# A minibinder at the surface of an ASCH domain-containing protein

The target is a bacterial ASCH domain-containing protein.

Target sequence: MIPEFVNGLRPLELGEPGELRSRLIDLIVNGNKRATAGALQWDYESGEPIEAVGEKFAVVGNNNEHVATIEITRVEVSRFADVPDEFALAEAEGDLTGDDFRESHLKFWNECGYDINDDSKIVLAYFELIEVHQ

Starting binder sequence: QYLFDFRDPDRSIDEIVAEYEELEEAGYDVLPVALGWHRRYLAALEALDDPDLAEFRAVVRRTVEALEYLQEEREARQ

Predicted starting complex, target first:
């Protein structure tokens, strides 16, 4: 079970644990991945706010260790149907358009049990890499 | 609706209070849960005591103060 805060910071839990998480972490560390998506209804604890500009997050590895620190630079909330190409490219997960984003994330979130539809609110959090901890 | 205005680090307590009152008028009564969460986060940030986060920590502190003010105000109205 991951702690509520890792080294005093909110944890960023990328994908599902395993190979996907390792790949997404590598994308952040290599400077390619500059954004992440959260499903507002499912990815936030009750009373937990969305990300704030200037807030640092602890990127966690497959053993819940603090592997990197990022800082939030821009936050937007969008309908799932309206997620733009710009965000899909910044997320750097292989999606080239908002339509690619919708297809891949619908599959992923349905597998997580999230009942995502066109009106679901998606938090679009952009960030920069601050430090890699190795 | 954001619970937390990350776009303006100079937000006053009055501005934070206004945001929470707007949510309350819209039927979102998240005050007790949000206060608890922000208090725990503030404690974690204070224990970390990272000088690079001093400004952000102050934002979280102002949010706690605003939520505490709202809670006291509600109790006074009841």
């Amino acid at each position: 079970m991951i702690p509520e805060f890792v080294n005093g910071l909110r944890p960023l839990e990328l994908g599902e644990p395993g190979e996907l998480r390792s790949r997404l972490i590598d994308l952040i560390v290599n400077g390619n991945k500059r954004a992440t998506a959260g499903a507002l209804q499912w990815d936030y604890e009750s009373g937990e706010p969305i990300e704030a500009v200037g807030e640092k997050f602890a990127v966690v590895g497959n053993n819940n260790e603090h592997v990197a620190t990022i800082e939030i630079t821009r936050v937007e909330v969008s309908r799932f149907a309206d997620v733009p190409d710009e965000f899909a490219l910044a997320e750097a997960e292989g999606d080239l358009t908002g339509d690619d984003f919708r297809e891949s994330h619908l599959k992923f979130w349905n597998e997580c049990g999230y009942d995502i539809n066109d009106d679901s609110k998606i938090v679009l959090a952009y960030f920069e890499l601050i430090e890699v901890h190795q | 609706q954001y619970l937390f205005d990350f776009r303006d680090p100079d937000r006053s307590i009055d501005e934070i209070v206004a945001e929470y009152e707007e949510l309350e008028e819209a039927g979102y009564d998240v005050l007790p849960v949000a206060l608890g969460w922000h208090r725990r986060y503030l404690a974690a940030l204070e224990a970390l005591d990272d000088p690079d986060l001093a400004e952000f920590r102050a934002v979280v502190r102002r949010t706690v103060e605003a939520l505490e003010y709202l809670q006291e105000e509600r109790e006074a109205r009841q």

Every structure and outcome here reflects a computational prediction of the interface, not a laboratory measurement.

## The face around target Gly8 and Glu55

Round 1 makes the change L45Y in the binder's second helix, where Leu45 only grazes target Gly8. The variant is predicted to fall far short of the incumbent, the best design so far, which here is the starting sequence. No reliable bound arrangement emerges, perhaps because an aromatic ring needs more room than this spot beside the target backbone offers.

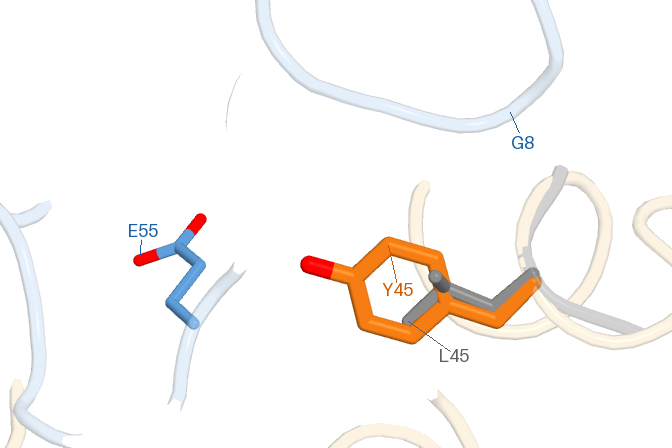
L45Y overlaid on the earlier design's pose, with the old side chain in gray, the new one in orange, and target Gly8 and Glu55 in blue. Throughout, dashed lines are the polar contacts of just the one model drawn; the description keeps to bonds found in a majority of the models.

Round 2 tests Y41R. Binder Tyr41, one helical turn away, lies against target Phe5, Arg10 and Glu55 and forms a hydrogen bond with that glutamate. Relative to the incumbent, predicted binding deteriorates. The binder's placement becomes uncertain. Arginine could pair with the glutamate, but it probably replaces the ring's packing poorly and brings a positive charge near target Arg10.

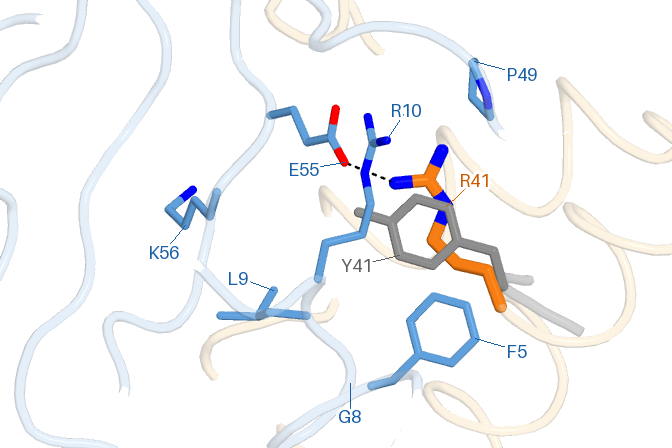
Y41R among target Phe5, Arg10, Glu55 and their neighbours.

Round 3 introduces F56E in the third helix, where binder Phe56 rests against target Glu55. For this variant, computed affinity declines steeply. There is no dependable complex to inspect, but repulsion between neighbouring carboxylates is a plausible cause.

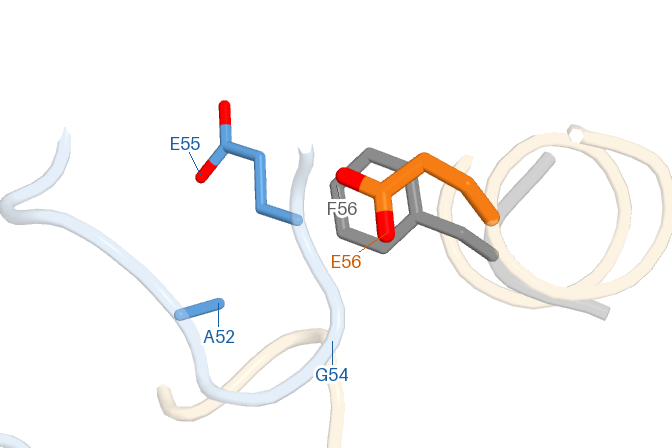
F56E overlaid on the earlier pose, near target Ala52, Gly54 and Glu55.

Round 4 makes L48S in a binder loop, where Leu48 contacts target Asn7, Gly8 and Leu9. Against the target, the variant is predicted to perform better than the incumbent, and L48S is carried forward. The serine only brushes target Asn7 and Gly8. Binder Arg40 gains packing against target Glu4, binder Leu53 trades target Lys56 for Leu9, and binder Ala44 leaves target Gly8. The benefit may come from this resettling, or from a polar group suiting the site better than leucine.

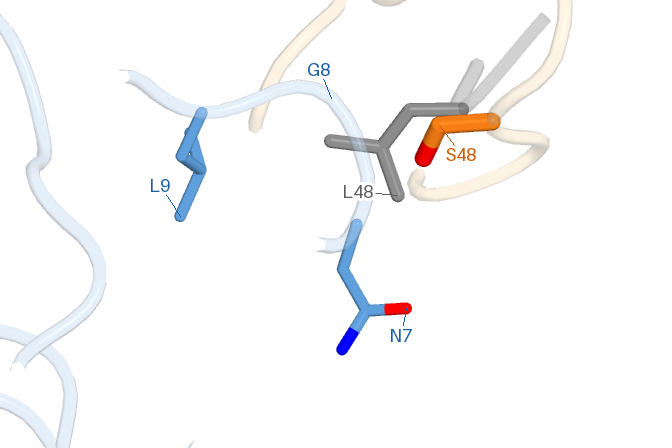
L48S beside target Asn7, Gly8 and Leu9.

## Along the binder's second helix

Round 5 tries L45P, with binder Leu45 still in light contact with target Gly8. With this change, the modelled binder appears to hold the target far less tightly. It cannot be placed with confidence. Proline lacks the amide hydrogen that a helix needs for its backbone bonding, so it probably distorts this end of the binding helix.

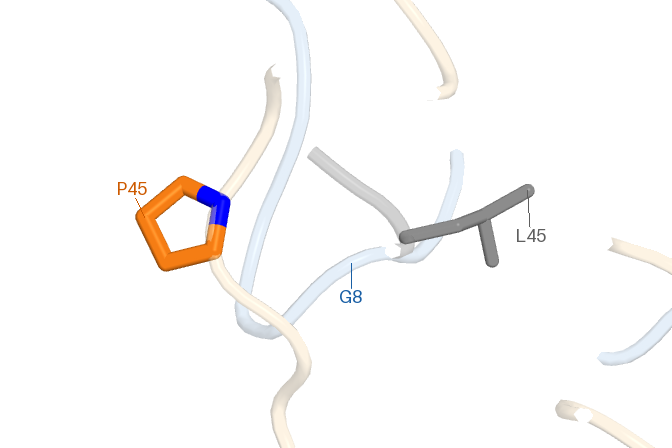
L45P overlaid on the earlier pose, next to target Gly8.

Round 6 brings W37K. Binder Trp37 spreads across target Phe5, Arg10, Gly47, Glu48 and Pro49. Following the change, the binder is expected to bind much more weakly than the incumbent. No convincing docking is found. Although acidic target residues lie nearby, a slender lysine presumably cannot replace the broad indole that spans two stretches of the target chain.

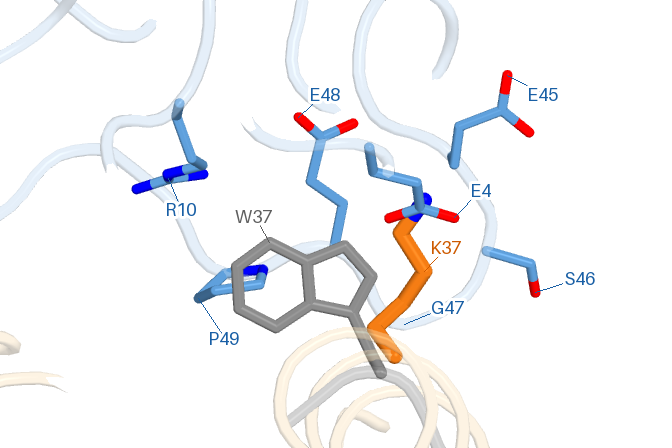
W37K with target Arg10, Gly47, Glu48, Pro49 and nearby residues.

Round 7 combines V33A and A34S. Binder Val33 sits against target Ser46 and Gly47, while binder Ala34 just reaches Gly47. In the prediction, the pair outperforms the incumbent, and both changes join L48S. The new residues touch the same partners only lightly, and binder Tyr2 gains contact with target Ile50. Trimming the branched valine may help the helix settle against this loop, but neither change is tested alone, so neither can take the credit.

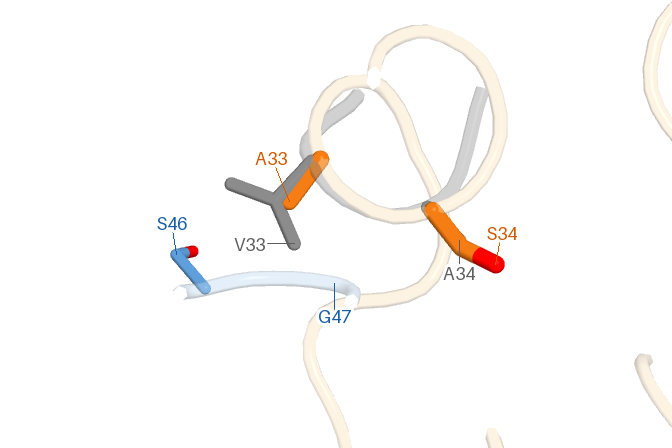
V33A and A34S facing target Ser46 and Gly47.

Round 8 tests W37R, replacing the binder tryptophan that covers target Phe5, Arg10 and the stretch from Gly47 to Pro49. Compared with the incumbent, modelled binding deteriorates sharply, and no trustworthy pose remains. Arginine's flat guanidinium does not rescue what lysine loses, which suggests that the patch needs a large, uncharged aromatic surface.

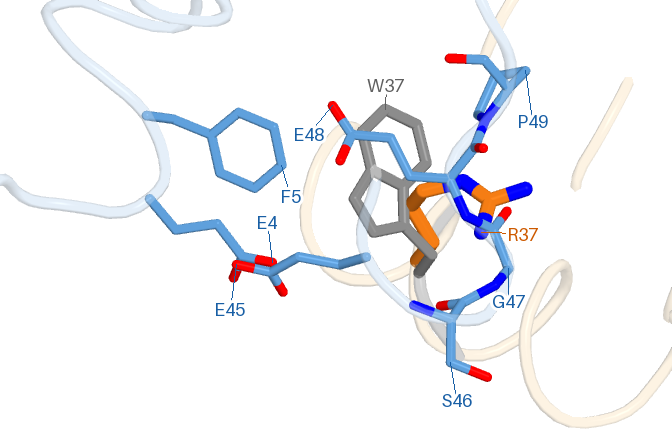
W37R overlaid on the earlier pose, near target Phe5, Gly47, Glu48 and Pro49.

Round 9 makes R40Y, where binder Arg40 lies along target Glu4 and forms a salt bridge with it. The variant's predicted affinity drops greatly. The tyrosine meets target Ile2 and Phe5 and hydrogen-bonds to the backbone of Pro3. Meanwhile the binder shifts: its Tyr2 leaves target Ile50, and its Phe6 loses both contact with target Glu55 and a backbone hydrogen bond to target Val53. These distant losses may matter more than the missing salt bridge.

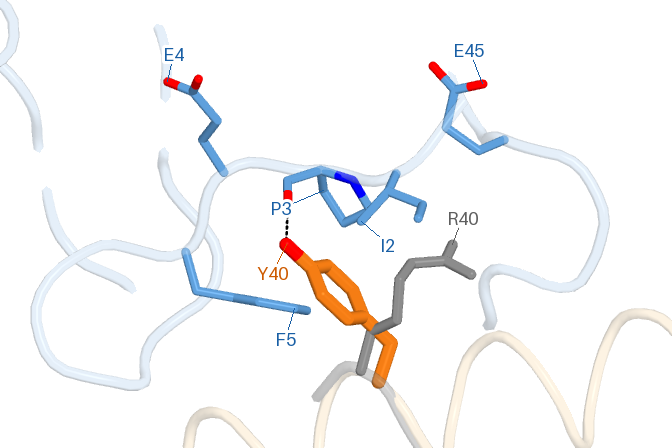
R40Y beside target Ile2, Pro3, Glu4 and Phe5.

Round 10 pairs A33D with Y41D. Binder Ala33 skims target Ser46 and Gly47, and binder Tyr41 contacts target Phe5, Arg10 and Glu55. Against the target, the variant is computed to perform far worse than the incumbent, with no well-defined complex. Losing the ring and setting an acid near target Glu55 could account for this, although the effects of the two aspartates cannot be separated.

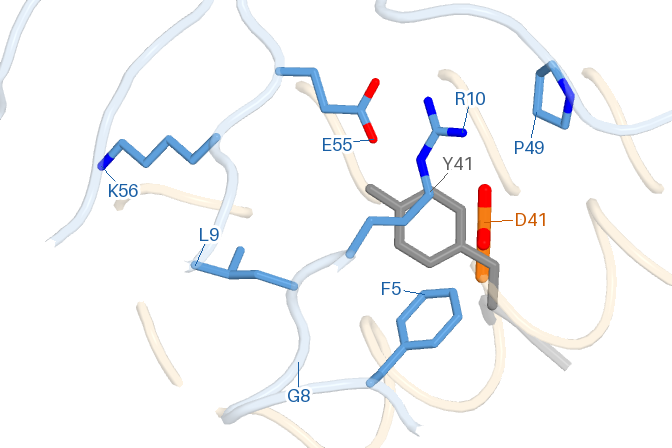
Y41D among target Phe5, Arg10, Glu55 and their neighbours.

Round 11 applies A44R and L45G together. In the incumbent, binder Ala44 rests on target Phe5, and binder Leu45 now sits snugly against target Gly8. With both changes, the binder appears in the model to bind far less tightly, and its position is unresolved. Arginine may crowd the target's phenylalanine, while glycine removes packing and tends to loosen a helix. Either or both could be responsible.

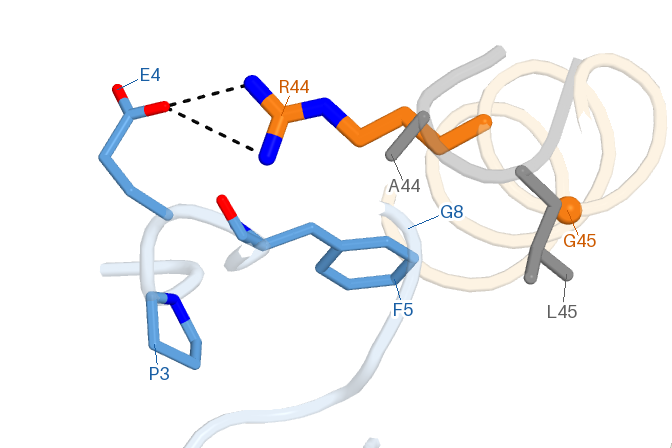
A44R and L45G near target Pro3, Glu4, Phe5 and Gly8.

## The target strand at Glu55 and Lys56

Round 12 introduces F56Q, where binder Phe56 leans on target Glu55. Following this change, the binder is expected to bind more tightly, and the variant becomes the incumbent. The glutamine keeps that contact, extends to target Lys56 and hydrogen-bonds to its backbone. Glutamine is close in shape to the glutamate of round 3, so the contrast probably reflects its neutral amide, which can donate a hydrogen bond without repelling the target's acid.

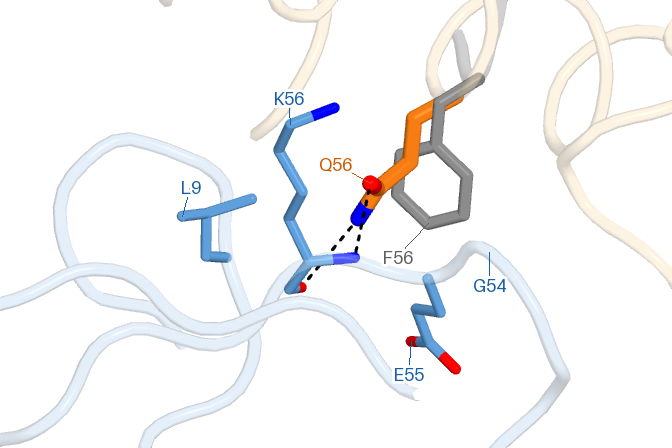
F56Q beside target Leu9, Gly54, Glu55 and Lys56.

Round 13 tries Y41Q, replacing the binder ring that meets target Phe5 and Arg10 and hydrogen-bonds to target Glu55. The variant is predicted to underperform the incumbent by a wide margin. No credible pose is obtained. Glutamine can also form hydrogen bonds, so that ability alone seems insufficient without tyrosine's reach and flat surface.

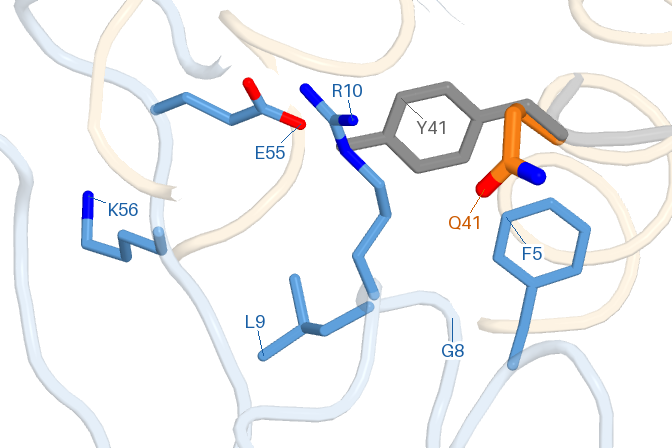
Y41Q overlaid on the earlier pose, near target Phe5, Arg10 and Glu55.

Round 14 makes Q56E, where binder Gln56 touches target Glu55 and Lys56 and bonds to the latter's backbone. Relative to the incumbent, computed binding weakens. The hydrogen bond disappears, and the new carboxylate sits close to target Glu55, supporting the repulsion proposed in round 3. The binder's N-terminal loop also changes partners. Its Phe6 releases target Ala52, Val53 and Gly54, while its Arg7 gains contact with target Ala52 and a salt bridge to Glu55, apparently without making up the loss.

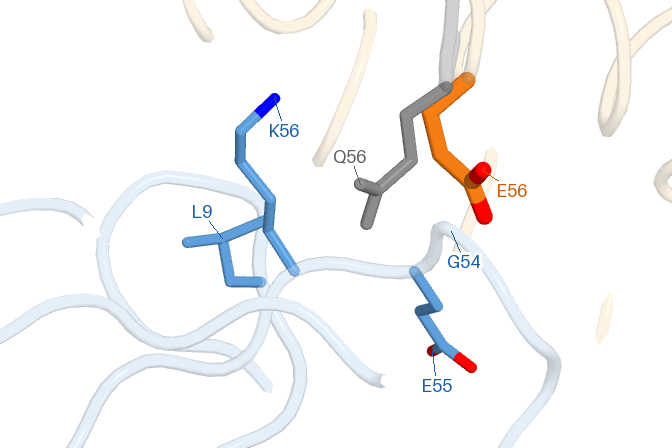
Q56E beside target Leu9, Gly54, Glu55 and Lys56.

Round 15 combines F6V and Y41R. Binder Phe6 covers target Ala52, Gly54 and Glu55 and shares a backbone hydrogen bond with Val53, while binder Tyr41 engages target Phe5, Arg10 and Glu55. For this variant, predicted affinity declines severely. The valine finds no lasting contact. Binder Arg41 touches target Phe5, hydrogen-bonds to the backbone of Gly8 and forms a salt bridge with Glu55. Binder Arg40 gains a salt bridge to target Glu45 but loses its packing against Glu4, and binder Gln56 leaves target Glu55. New ion pairs seem a poor exchange for aromatic packing, although the cost cannot be divided between the changes.

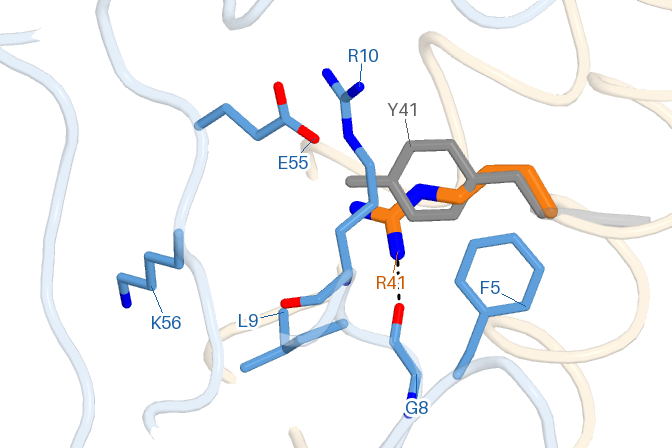
Y41R with target Phe5, Gly8, Arg10, Glu55 and nearby residues.

## The edges at target Ser46, Glu4 and Asn7

Round 16 tests A33F, where binder Ala33 now nestles against target Ser46. Against the target, the variant is modelled as performing worse than the incumbent. The larger side chain still reaches only that serine. Elsewhere, binder Leu53 regains target Lys56, and binder Asp52 is no longer close to the like charge of target Glu131. These contacts do not explain the decline.

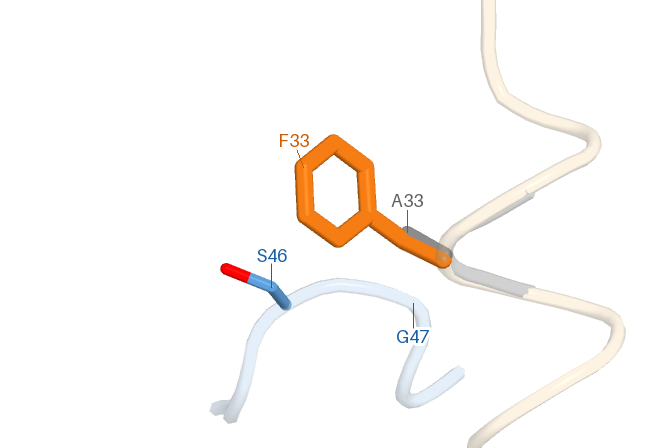
A33F facing target Ser46 and Gly47.

Round 17 makes R40Y in the current incumbent, whose Arg40 still forms its salt bridge with target Glu4. With this change, the binder appears in the prediction to bind about as tightly, and the incumbent stays. The tyrosine lies against target Ile2 and Pro3, and binder Asp52 again parts from target Glu131. The shift and the losses at binder Phe6 seen in round 9 do not recur. The two backgrounds differ only by F56Q, so the glutamine may steady the pose enough to make the salt bridge dispensable.

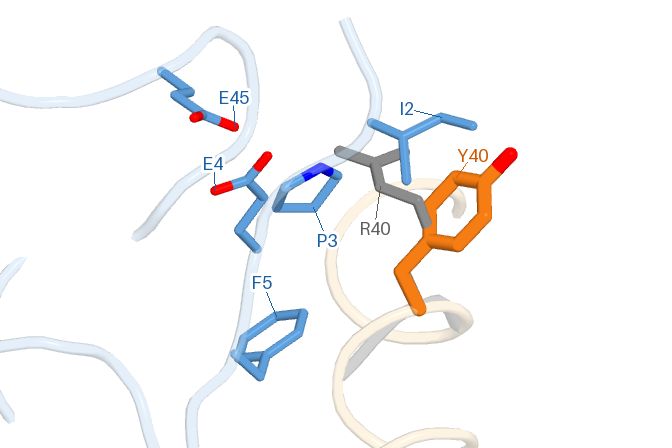
R40Y near target Ile2, Pro3, Glu4 and Phe5.

Round 18 tries R40H, replacing the same binder arginine opposite target Glu4. Following the change, the binder is expected to bind roughly as tightly as the incumbent, which is retained. Histidine also contacts target Ile2 and Pro3, binder Trp37 gains contact with that proline, and binder Asp52 separates from target Glu131. In this background, packing a ring against the target's N-terminus seems an even trade for the ion pair.

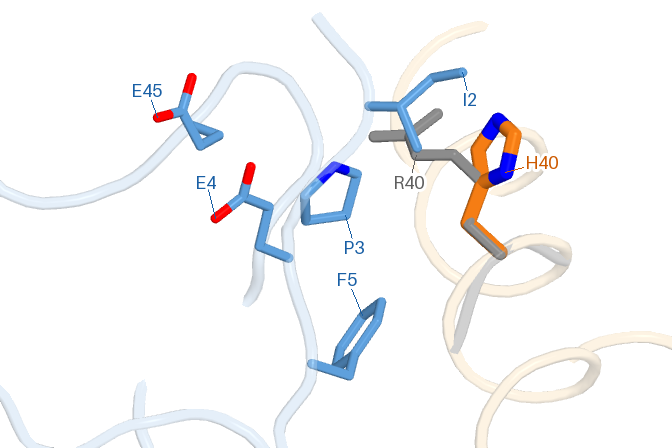
R40H near target Ile2, Pro3, Glu4 and Phe5.

Round 19 introduces S48Y, where binder Ser48 makes only glancing contact with target Asn7. In predicted binding, the variant approximately matches the incumbent, and the change is not kept. The tyrosine settles against target Asn7 and Gly8 with no evident benefit. Since a large residue is tolerated, small size alone is unlikely to explain round 4. The hydroxyl shared by serine and tyrosine may suit this edge, though the contacts do not establish that.

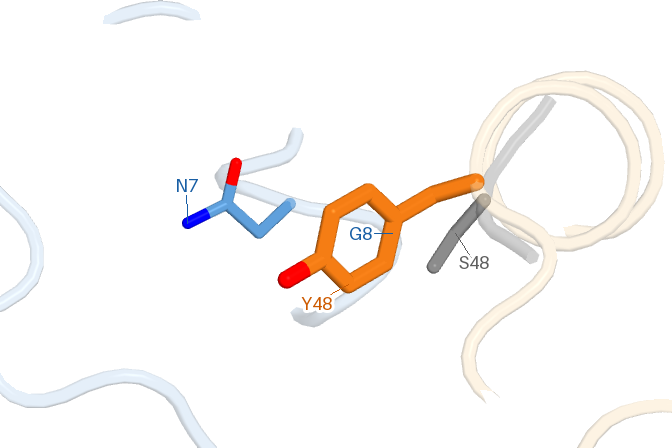
S48Y beside target Asn7 and Gly8.

## The interface as a whole

The best design is the incumbent from round 12, carrying V33A, A34S, L48S and F56Q. It is predicted to bind far better than the starting design, and its interface is modelled with confidence.

Final binder sequence: QYLFDFRDPDRSIDEIVAEYEELEEAGYDVLPASLGWHRRYLAALEASDDPDLAEQRAVVRRTVEALEYLQEEREARQ

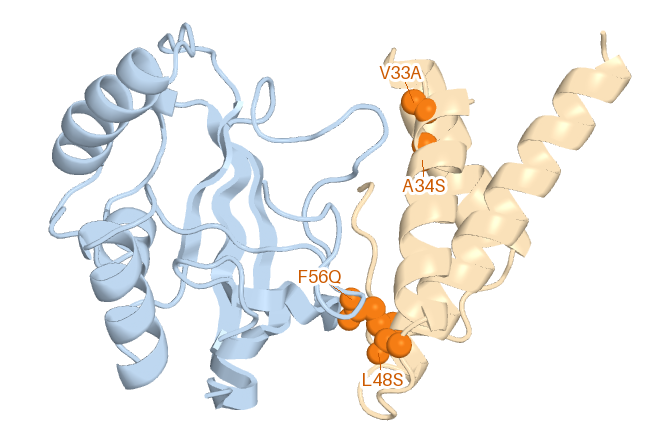
The whole final complex, with the target in pale blue, the binder in pale orange and the side chains that differ from the start as orange spheres.

The predictions favor a binder built around two aromatic residues on one helical face. Binder Trp37 spans target Phe5, Arg10 and the loop from Gly47 to Pro49, while binder Tyr41 shares the first two partners and hydrogen-bonds to target Glu55. Every charged or polar replacement tried at these anchors lowers predicted binding. Further along the helix, leucine is preferred at binder position 45 over tyrosine or proline. Binder Ala44 and Phe6 also seem worth keeping, although each is altered only alongside another change.

At binder position 56, the predictions favor a neutral amide that can reach the backbone of target Lys56. Alanine and serine do well together at binder positions 33 and 34, and serine or tyrosine serves at 48. Binder position 40 accepts arginine, tyrosine or histidine once Gln56 is present, but arginine is the safer choice across backgrounds. The predictions argue against placing an acid beside target Glu55, adding bulk opposite target Ser46, putting helix breakers in the binding helix, or giving up an aromatic anchor for a possible salt bridge.